Mutations in a minibinder against the bacterial UPF0311 protein A3K87_08215

The site on the bacterial UPF0311 protein A3K87_08215 mixes nonpolar side chains, mostly on strands, with lysines, arginines and glutamates. A binder has to cover the nonpolar surface without stripping water from charged groups and leaving them unpaired. All structures and binding effects described here are computed predictions, not measurements.

Target sequence: MNSKPSSTSRRGALIAGITAMATLADARAADAPPSGVATPTSERIPVVLPRTEFVYEAIVDIAAPMTLGASPFGERFMVPITGGSFEGPGLRGTVLAGGADRQLLRRDGAKNLDAVYELKTDDGVVISVRNTVLSRNPKNAPRYVFSTLQIVAPEGKYGWLNDFVYVGTLDALRPQREAVVIRVYKIV

Starting binder sequence: SDESEELQKLMQKLLDKLRENGGDGDNDEIYDIIEEIAKEYSEKNGDADPERIEFILAAMFFF

Here is the predicted structure of the unmutated complex.
Amino acid sequence: MNSKPSSTSRRGALIAGITAMATLADARAADAPPSGVATPTSERIPVVLPRTEFVYEAIVDIAAPMTLGASPFGERFMVPITGGSFEGPGLRGTVLAGGADRQLLRRDGAKNLDAVYELKTDDGVVISVRNTVLSRNPKNAPRYVFSTLQIVAPEGKYGWLNDFVYVGTLDALRPQREAVVIRVYKIV
Amino acid sequence: SDESEELQKLMQKLLDKLRENGGDGDNDEIYDIIEEIAKEYSEKNGDADPERIEFILAAMFFF
């Protein structure tokens, strides 16, 4: 899949509101000597596009969704996590069974997914994951399925996992496989 | 009633239809199948609201 990066965020065209009509107080302020007006924030803290670096891909096996019924917050679902695998640079192993993806179908048709589960590396280290997804799959518009992740690793070889902010993507493999593909990236 | 079990059956019907079609339907095709399933179910079950069934089936299928 080839997606272009979204357009770089810019400070909007900056002048329109700034030249707005002076109030009575502004008339007097206009006569004062220039105060130590700070340089615009963009000159002190440049506006740059954040970057990501790939961490791992997981294939997360799932069972059929369980409907939990309507609630004041919307319709709820639970999707058991039954296993899987993950792999990336310096990271590989299995997805442990026993976690779940707990979901809220919002009234506007979007879903909030909240998956909590563990990974186990090939050398035996257990890593905790909470993956919070915003999923929009409208009928006649592009899908939007992206997440934030909280990853907690024990101290040691994989302890660097505790030092980043993570985002991810999710794609389903149904109907061919009852699984989802999750790719995880760290903000740099 | 056993709405949860009925929704699971409808979800399985959706998955079966997609597998018969080679598994690669785009979102529009998937929504058309969901709409068809929801309408058929509502016709057989009298008072079921097909728009609600469609809404829930889509949520069960799309991540």

The binder has 63 residues, forming three helices and a short tail. Each mutant is made from and compared with the baseline, the best design so far, which is initially the starting binder.

The first mutant combines Asp24 to Ser, in a binder loop, with Asp28 to His, in helix 2. Asp24 hydrogen bonds to target Gln176, while Asp28 only grazes target Lys139 and Asn140. The pair is predicted to impair binding. His28 rests against Lys139 and hydrogen bonds to Asn140, but the Gln176 bond is gone, the binder shifts, and helix 1 loses contacts with target Pro65 and Thr67. These losses probably outweigh the gains, though neither mutation can be singled out.

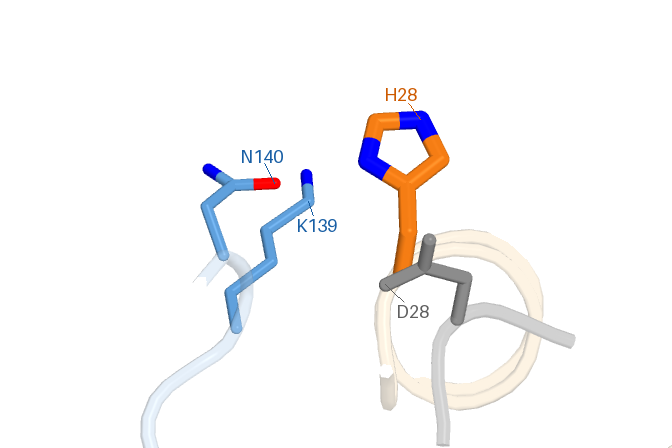
Asp28 to His near target Lys139 and Asn140, with the old side chain gray, the new one orange and target residues blue. Only one of the repeated predictions is pictured each time, with dashes for its possible hydrogen bonds; the discussion ignores those that don't recur across predictions.

Tyr31 to Arg replaces a helix 2 residue that lies against target Lys139 and hydrogen bonds to the backbone of target Asn137. Computed binding goes down sharply. The mutant cannot be placed reliably, but exchanging a ring for a positive charge beside a lysine is a plausible cause.

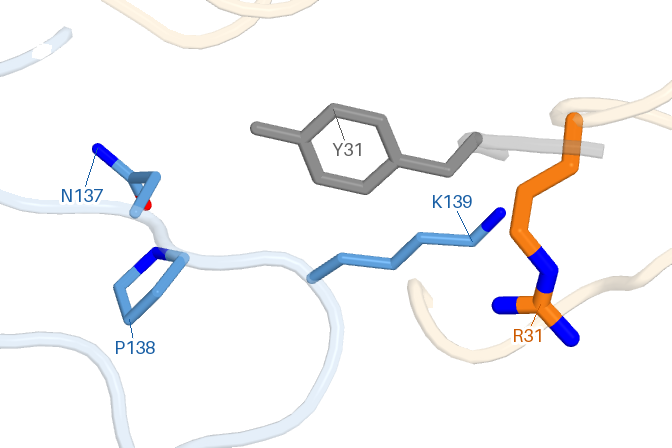
Tyr31 to Arg, overlaid on the baseline pose, with target Asn137, Pro138 and Lys139.

In helix 3, Phe55 to Arg removes a ring that contacts target Leu105 and Gly109. Predicted binding is essentially unchanged, and the baseline stays. Arg55 only brushes Leu105, which suggests that close packing here contributes little.

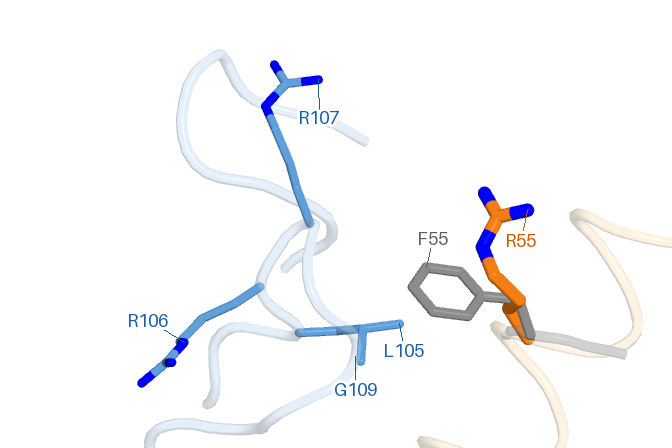
Phe55 to Arg with target Leu105, Arg106, Arg107 and Gly109.

Arg19 to Ala, in helix 1, comes together with Phe63 to Tyr, in the tail. Arg19 touches target Pro175 and hydrogen bonds to its backbone. Phe63 sits among target Ile62, Leu170, Arg174 and Val180, its backbone bonding to target Ser135 and Asn137. The combination is computed to be strongly unfavorable. No dependable bound structure emerges; the cost could lie in losing the arginine's contacts, in putting a hydroxyl into a largely nonpolar pocket, or in both.

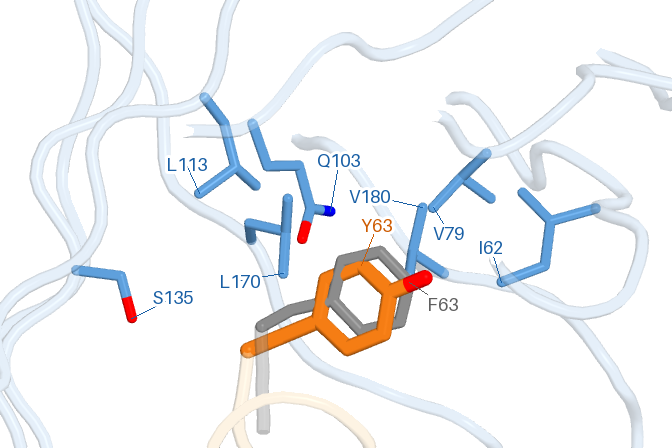
Phe63 to Tyr among target residues including Ile62, Ser135, Leu170 and Val180.

Met11 to Tyr alters a helix 1 residue that leans on target Arg174. The mutation is predicted to stabilize the complex and joins the baseline. Tyr11 contacts target Ala64, Pro65 and Arg174 and hydrogen bonds to Arg174 and Glu178, although binder Tyr31 loses its hydrogen bond. A broad ring with a polar tip appears well matched to this patch, where nonpolar and charged residues meet.

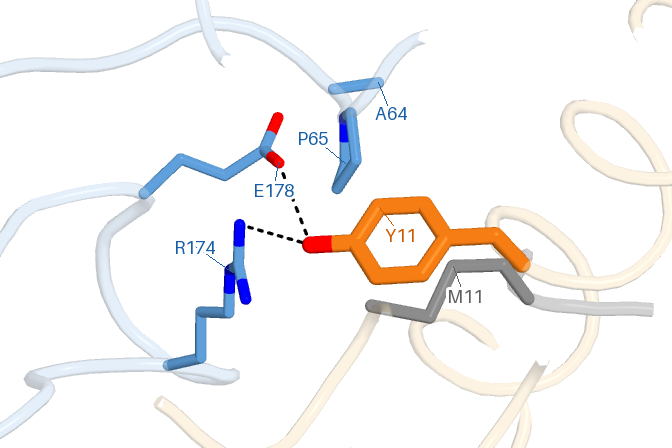
Met11 to Tyr with target Ala64, Pro65, Arg174 and Glu178.

The next mutant pairs Asn27 to Asp, in helix 2, with Phe61 to Tyr, in helix 3. Asn27 has no lasting target contact, while Phe61 lies against target Arg174 and bonds to it through the binder backbone. Computed binding goes up, and both mutations are carried forward. Asp27 forms a salt bridge with target Arg143, and Tyr61 keeps the phenylalanine's contacts. The new charge pair may help, but the effects of the two mutations are not separated.

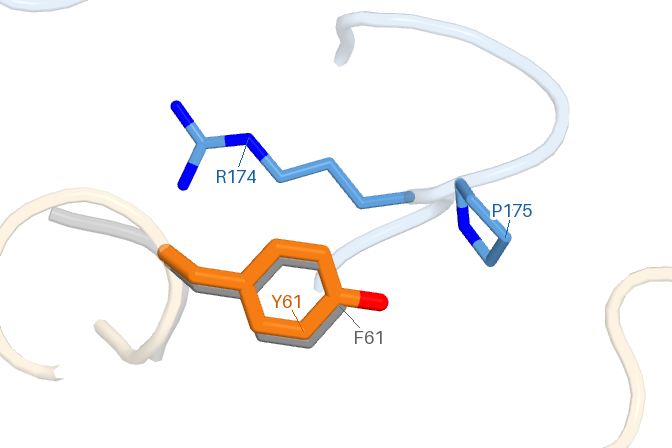
Phe61 to Tyr with target Arg174 and Pro175.

Met60 to Phe changes a helix 3 residue that nestles against target Pro65, Thr67 and Phe77, with its backbone hydrogen bonded to target Arg174. This is predicted to destabilize the complex severely. The mutant's contacts are uncertain, but a rigid ring may not fit a space to which flexible methionine can adapt.

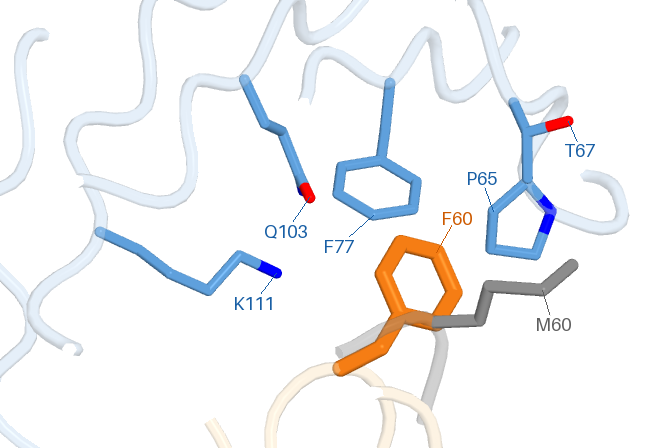
Met60 to Phe, overlaid on the baseline pose, with target residues including Pro65, Thr67 and Phe77.

In helix 1, Leu15 to Lys replaces a side chain touching target Pro175 and Glu178. The change is computed to be unfavorable. Lys15 makes a salt bridge with Glu178 but leaves Pro175. The charge pair, which must compete with water, probably fails to repay the lost nonpolar contact.

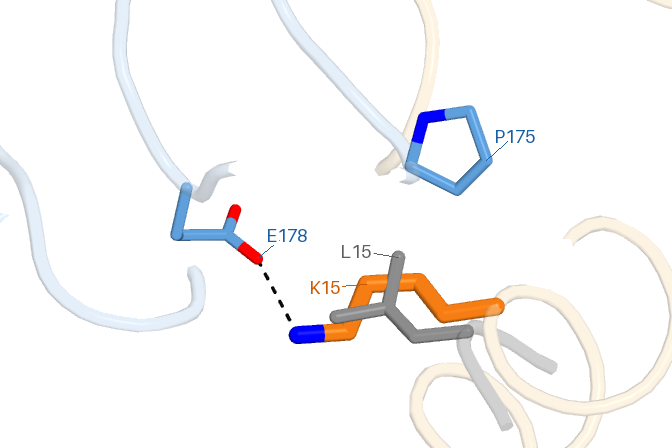
Leu15 to Lys with target Pro175 and Glu178.

Lys13 to Glu reverses a charge on helix 1 at a position with no persistent target contact. The effect is computed to be about neutral, and the mutation is not kept. Glu13 also stays clear of the target, which likely explains the indifference.

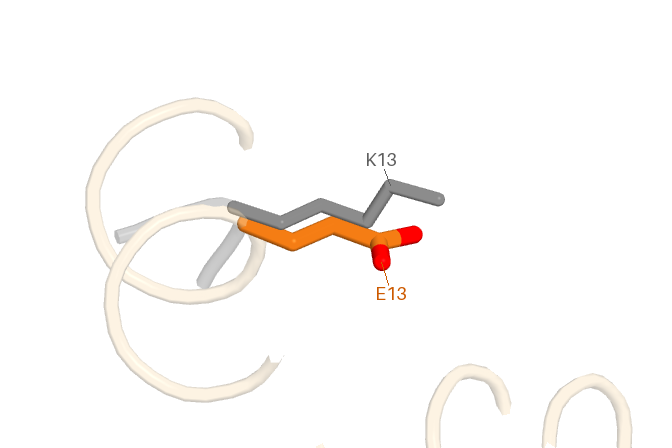
Lys13 to Glu, with no target residue near enough to draw.

Tyr11 to His and Tyr61 to Glu together replace two binder rings that touch target Arg174, the former also reaching target Ala64, Pro65 and Glu178. The pair is predicted to impair binding greatly. His11 holds on to Pro65 and Arg174 but loses Ala64 and Glu178, while Glu61 trades ring contact for a salt bridge with Arg174. Reduced packing at either position could be responsible.

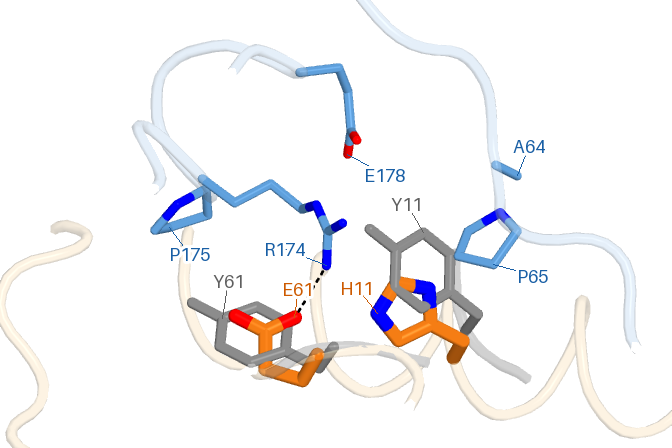
Tyr11 to His and Tyr61 to Glu with target Ala64, Pro65, Arg174, Pro175 and Glu178.

Phe63 to Pro shrinks the binder's terminal residue, which now contacts target Ile62, Leu170, Ala172, Arg174 and Val180. Computed binding holds about level, and Phe63 remains in the baseline. Pro63 retains Leu170, Ala172 and the bond from its backbone to target Ser135. A smaller nonpolar residue seems sufficient, perhaps helped by contacts gained along helix 3.

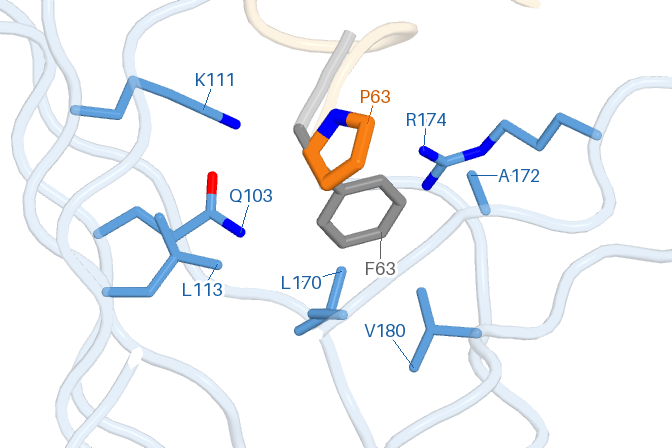
Phe63 to Pro with target residues including Leu170, Ala172, Arg174 and Val180.

Tyr61 to Glu, now on its own, removes the helix 3 ring that rests on target Arg174. Computed binding falls steeply. There is no reliable structure to inspect, but this mutation evidently does harm even with binder Tyr11 intact. The arginine may be better served here by an aromatic face than by an opposite charge.

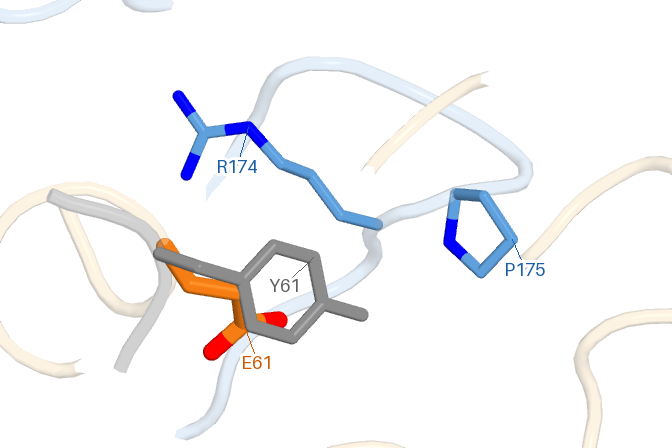
Tyr61 to Glu with target Arg174 and Pro175.

Gln8 to Leu takes away a helix 1 amide that hydrogen bonds to the backbone of target Pro65. The predicted stability of the complex hardly changes, so the baseline stands. Leu8 makes only glancing contact with target Ala64 and Pro65, implying that the hydrogen bond is dispensable.

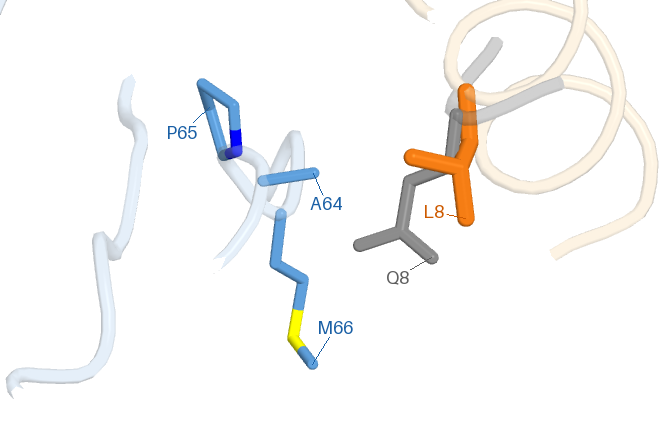
Gln8 to Leu with target Ala64, Pro65 and Met66.

Tyr61 to Asp puts a short acidic side chain in place of the ring against target Arg174. The mutation is computed to be highly unfavorable. The binder shifts, Asp61 pairs with target Arg143 instead, and binder Tyr11 loses its hold on Arg174 and its hydrogen bond to target Glu178. The ring at position 61 may therefore help seat the binder around Arg174.

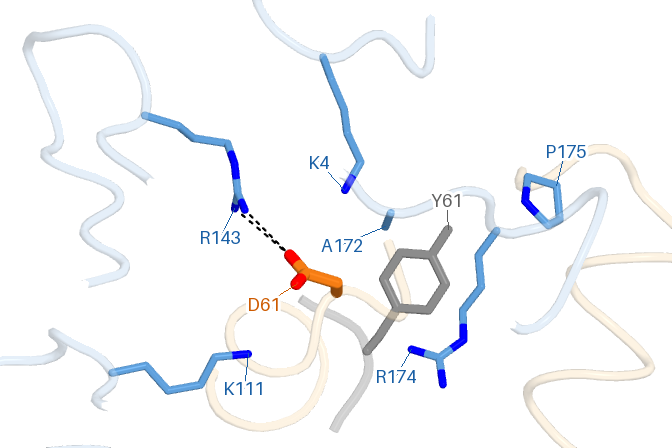
Tyr61 to Asp with target residues including Arg143, Arg174 and Pro175.

Ala59 to Met lengthens a helix 3 residue that touches target Phe77 and bonds through its backbone to target Lys111. Predicted binding is much the same, and alanine is retained. Met59 keeps both interactions and also reaches target Leu105, so there appears to be room here but little reward for filling it.

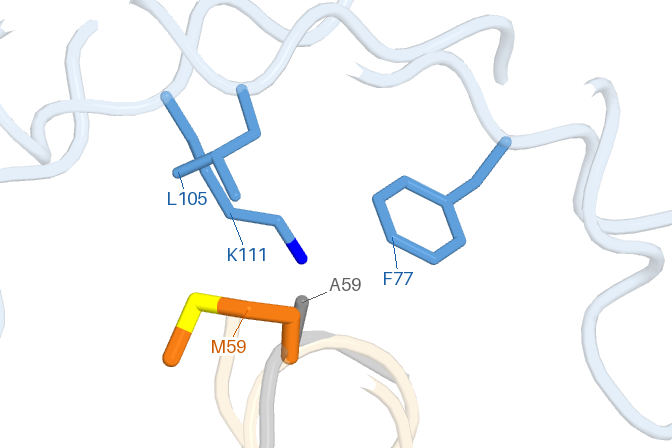
Ala59 to Met with target Phe77, Leu105 and Lys111.

Tyr11 to Met with Tyr61 to Asp removes both binder tyrosines that contact target Arg174, including the hydroxyl that bonds to target Glu178. The combination is predicted to destabilize the complex greatly. Its bound arrangement is unresolved, but the result agrees with the separate comparisons, which favor tyrosine over each replacement.

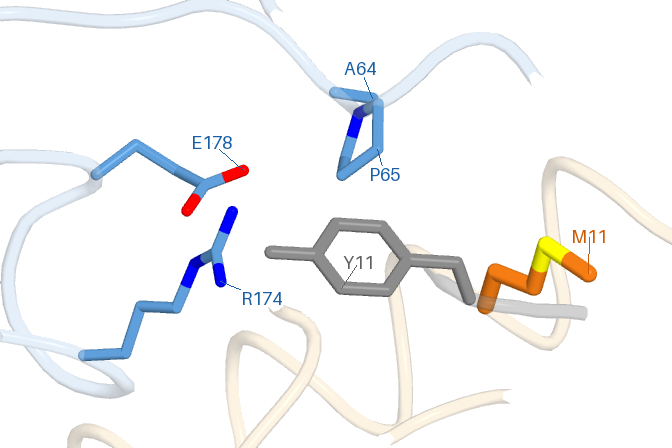
Tyr11 to Met, overlaid on the baseline pose, with target Ala64, Pro65, Arg174 and Glu178.

The best design overall carries Met11 to Tyr, Asn27 to Asp and Phe61 to Tyr. Its computed binding is far better than that of the starting binder, and its interface is predicted with confidence.

Final binder sequence: SDESEELQKLYQKLLDKLRENGGDGDDDEIYDIIEEIAKEYSEKNGDADPERIEFILAAMYFF

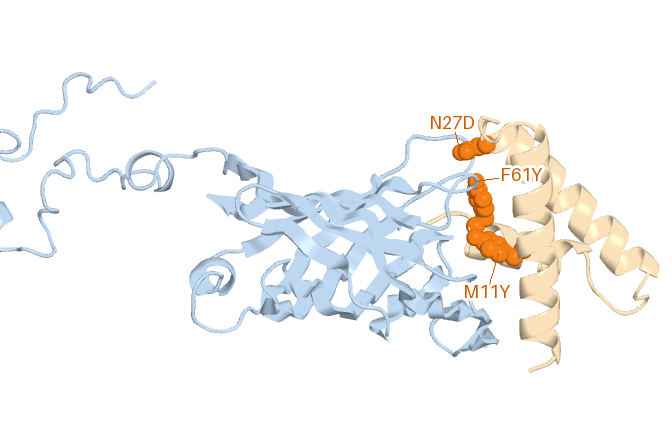
The whole final complex, with the target pale blue, the binder pale orange and side chains that differ from the start as orange spheres.

The predictions favor a binder that packs closely around target Arg174 and Pro175 while covering the strand surface near target Phe77. On the binder, that means tyrosine at position 11 for both packing and hydrogen bonds, an aromatic ring at 61, nonpolar leucine at 15 and flexible methionine at 60. Aspartate at 27, opposite target Arg143, is favored in company with Tyr61. Binder position 63 accepts phenylalanine or proline, and positions 8, 13, 55 and 59 each tolerate the one replacement tried.

The predictions disfavor an acid at binder position 61, phenylalanine at 60, arginine at 31 and lysine at 15, as well as Ser24 with His28 and Ala19 with Tyr63. At this site, a new salt bridge is computed to be a poor exchange for existing aromatic or nonpolar contact with target Arg174 and Pro175.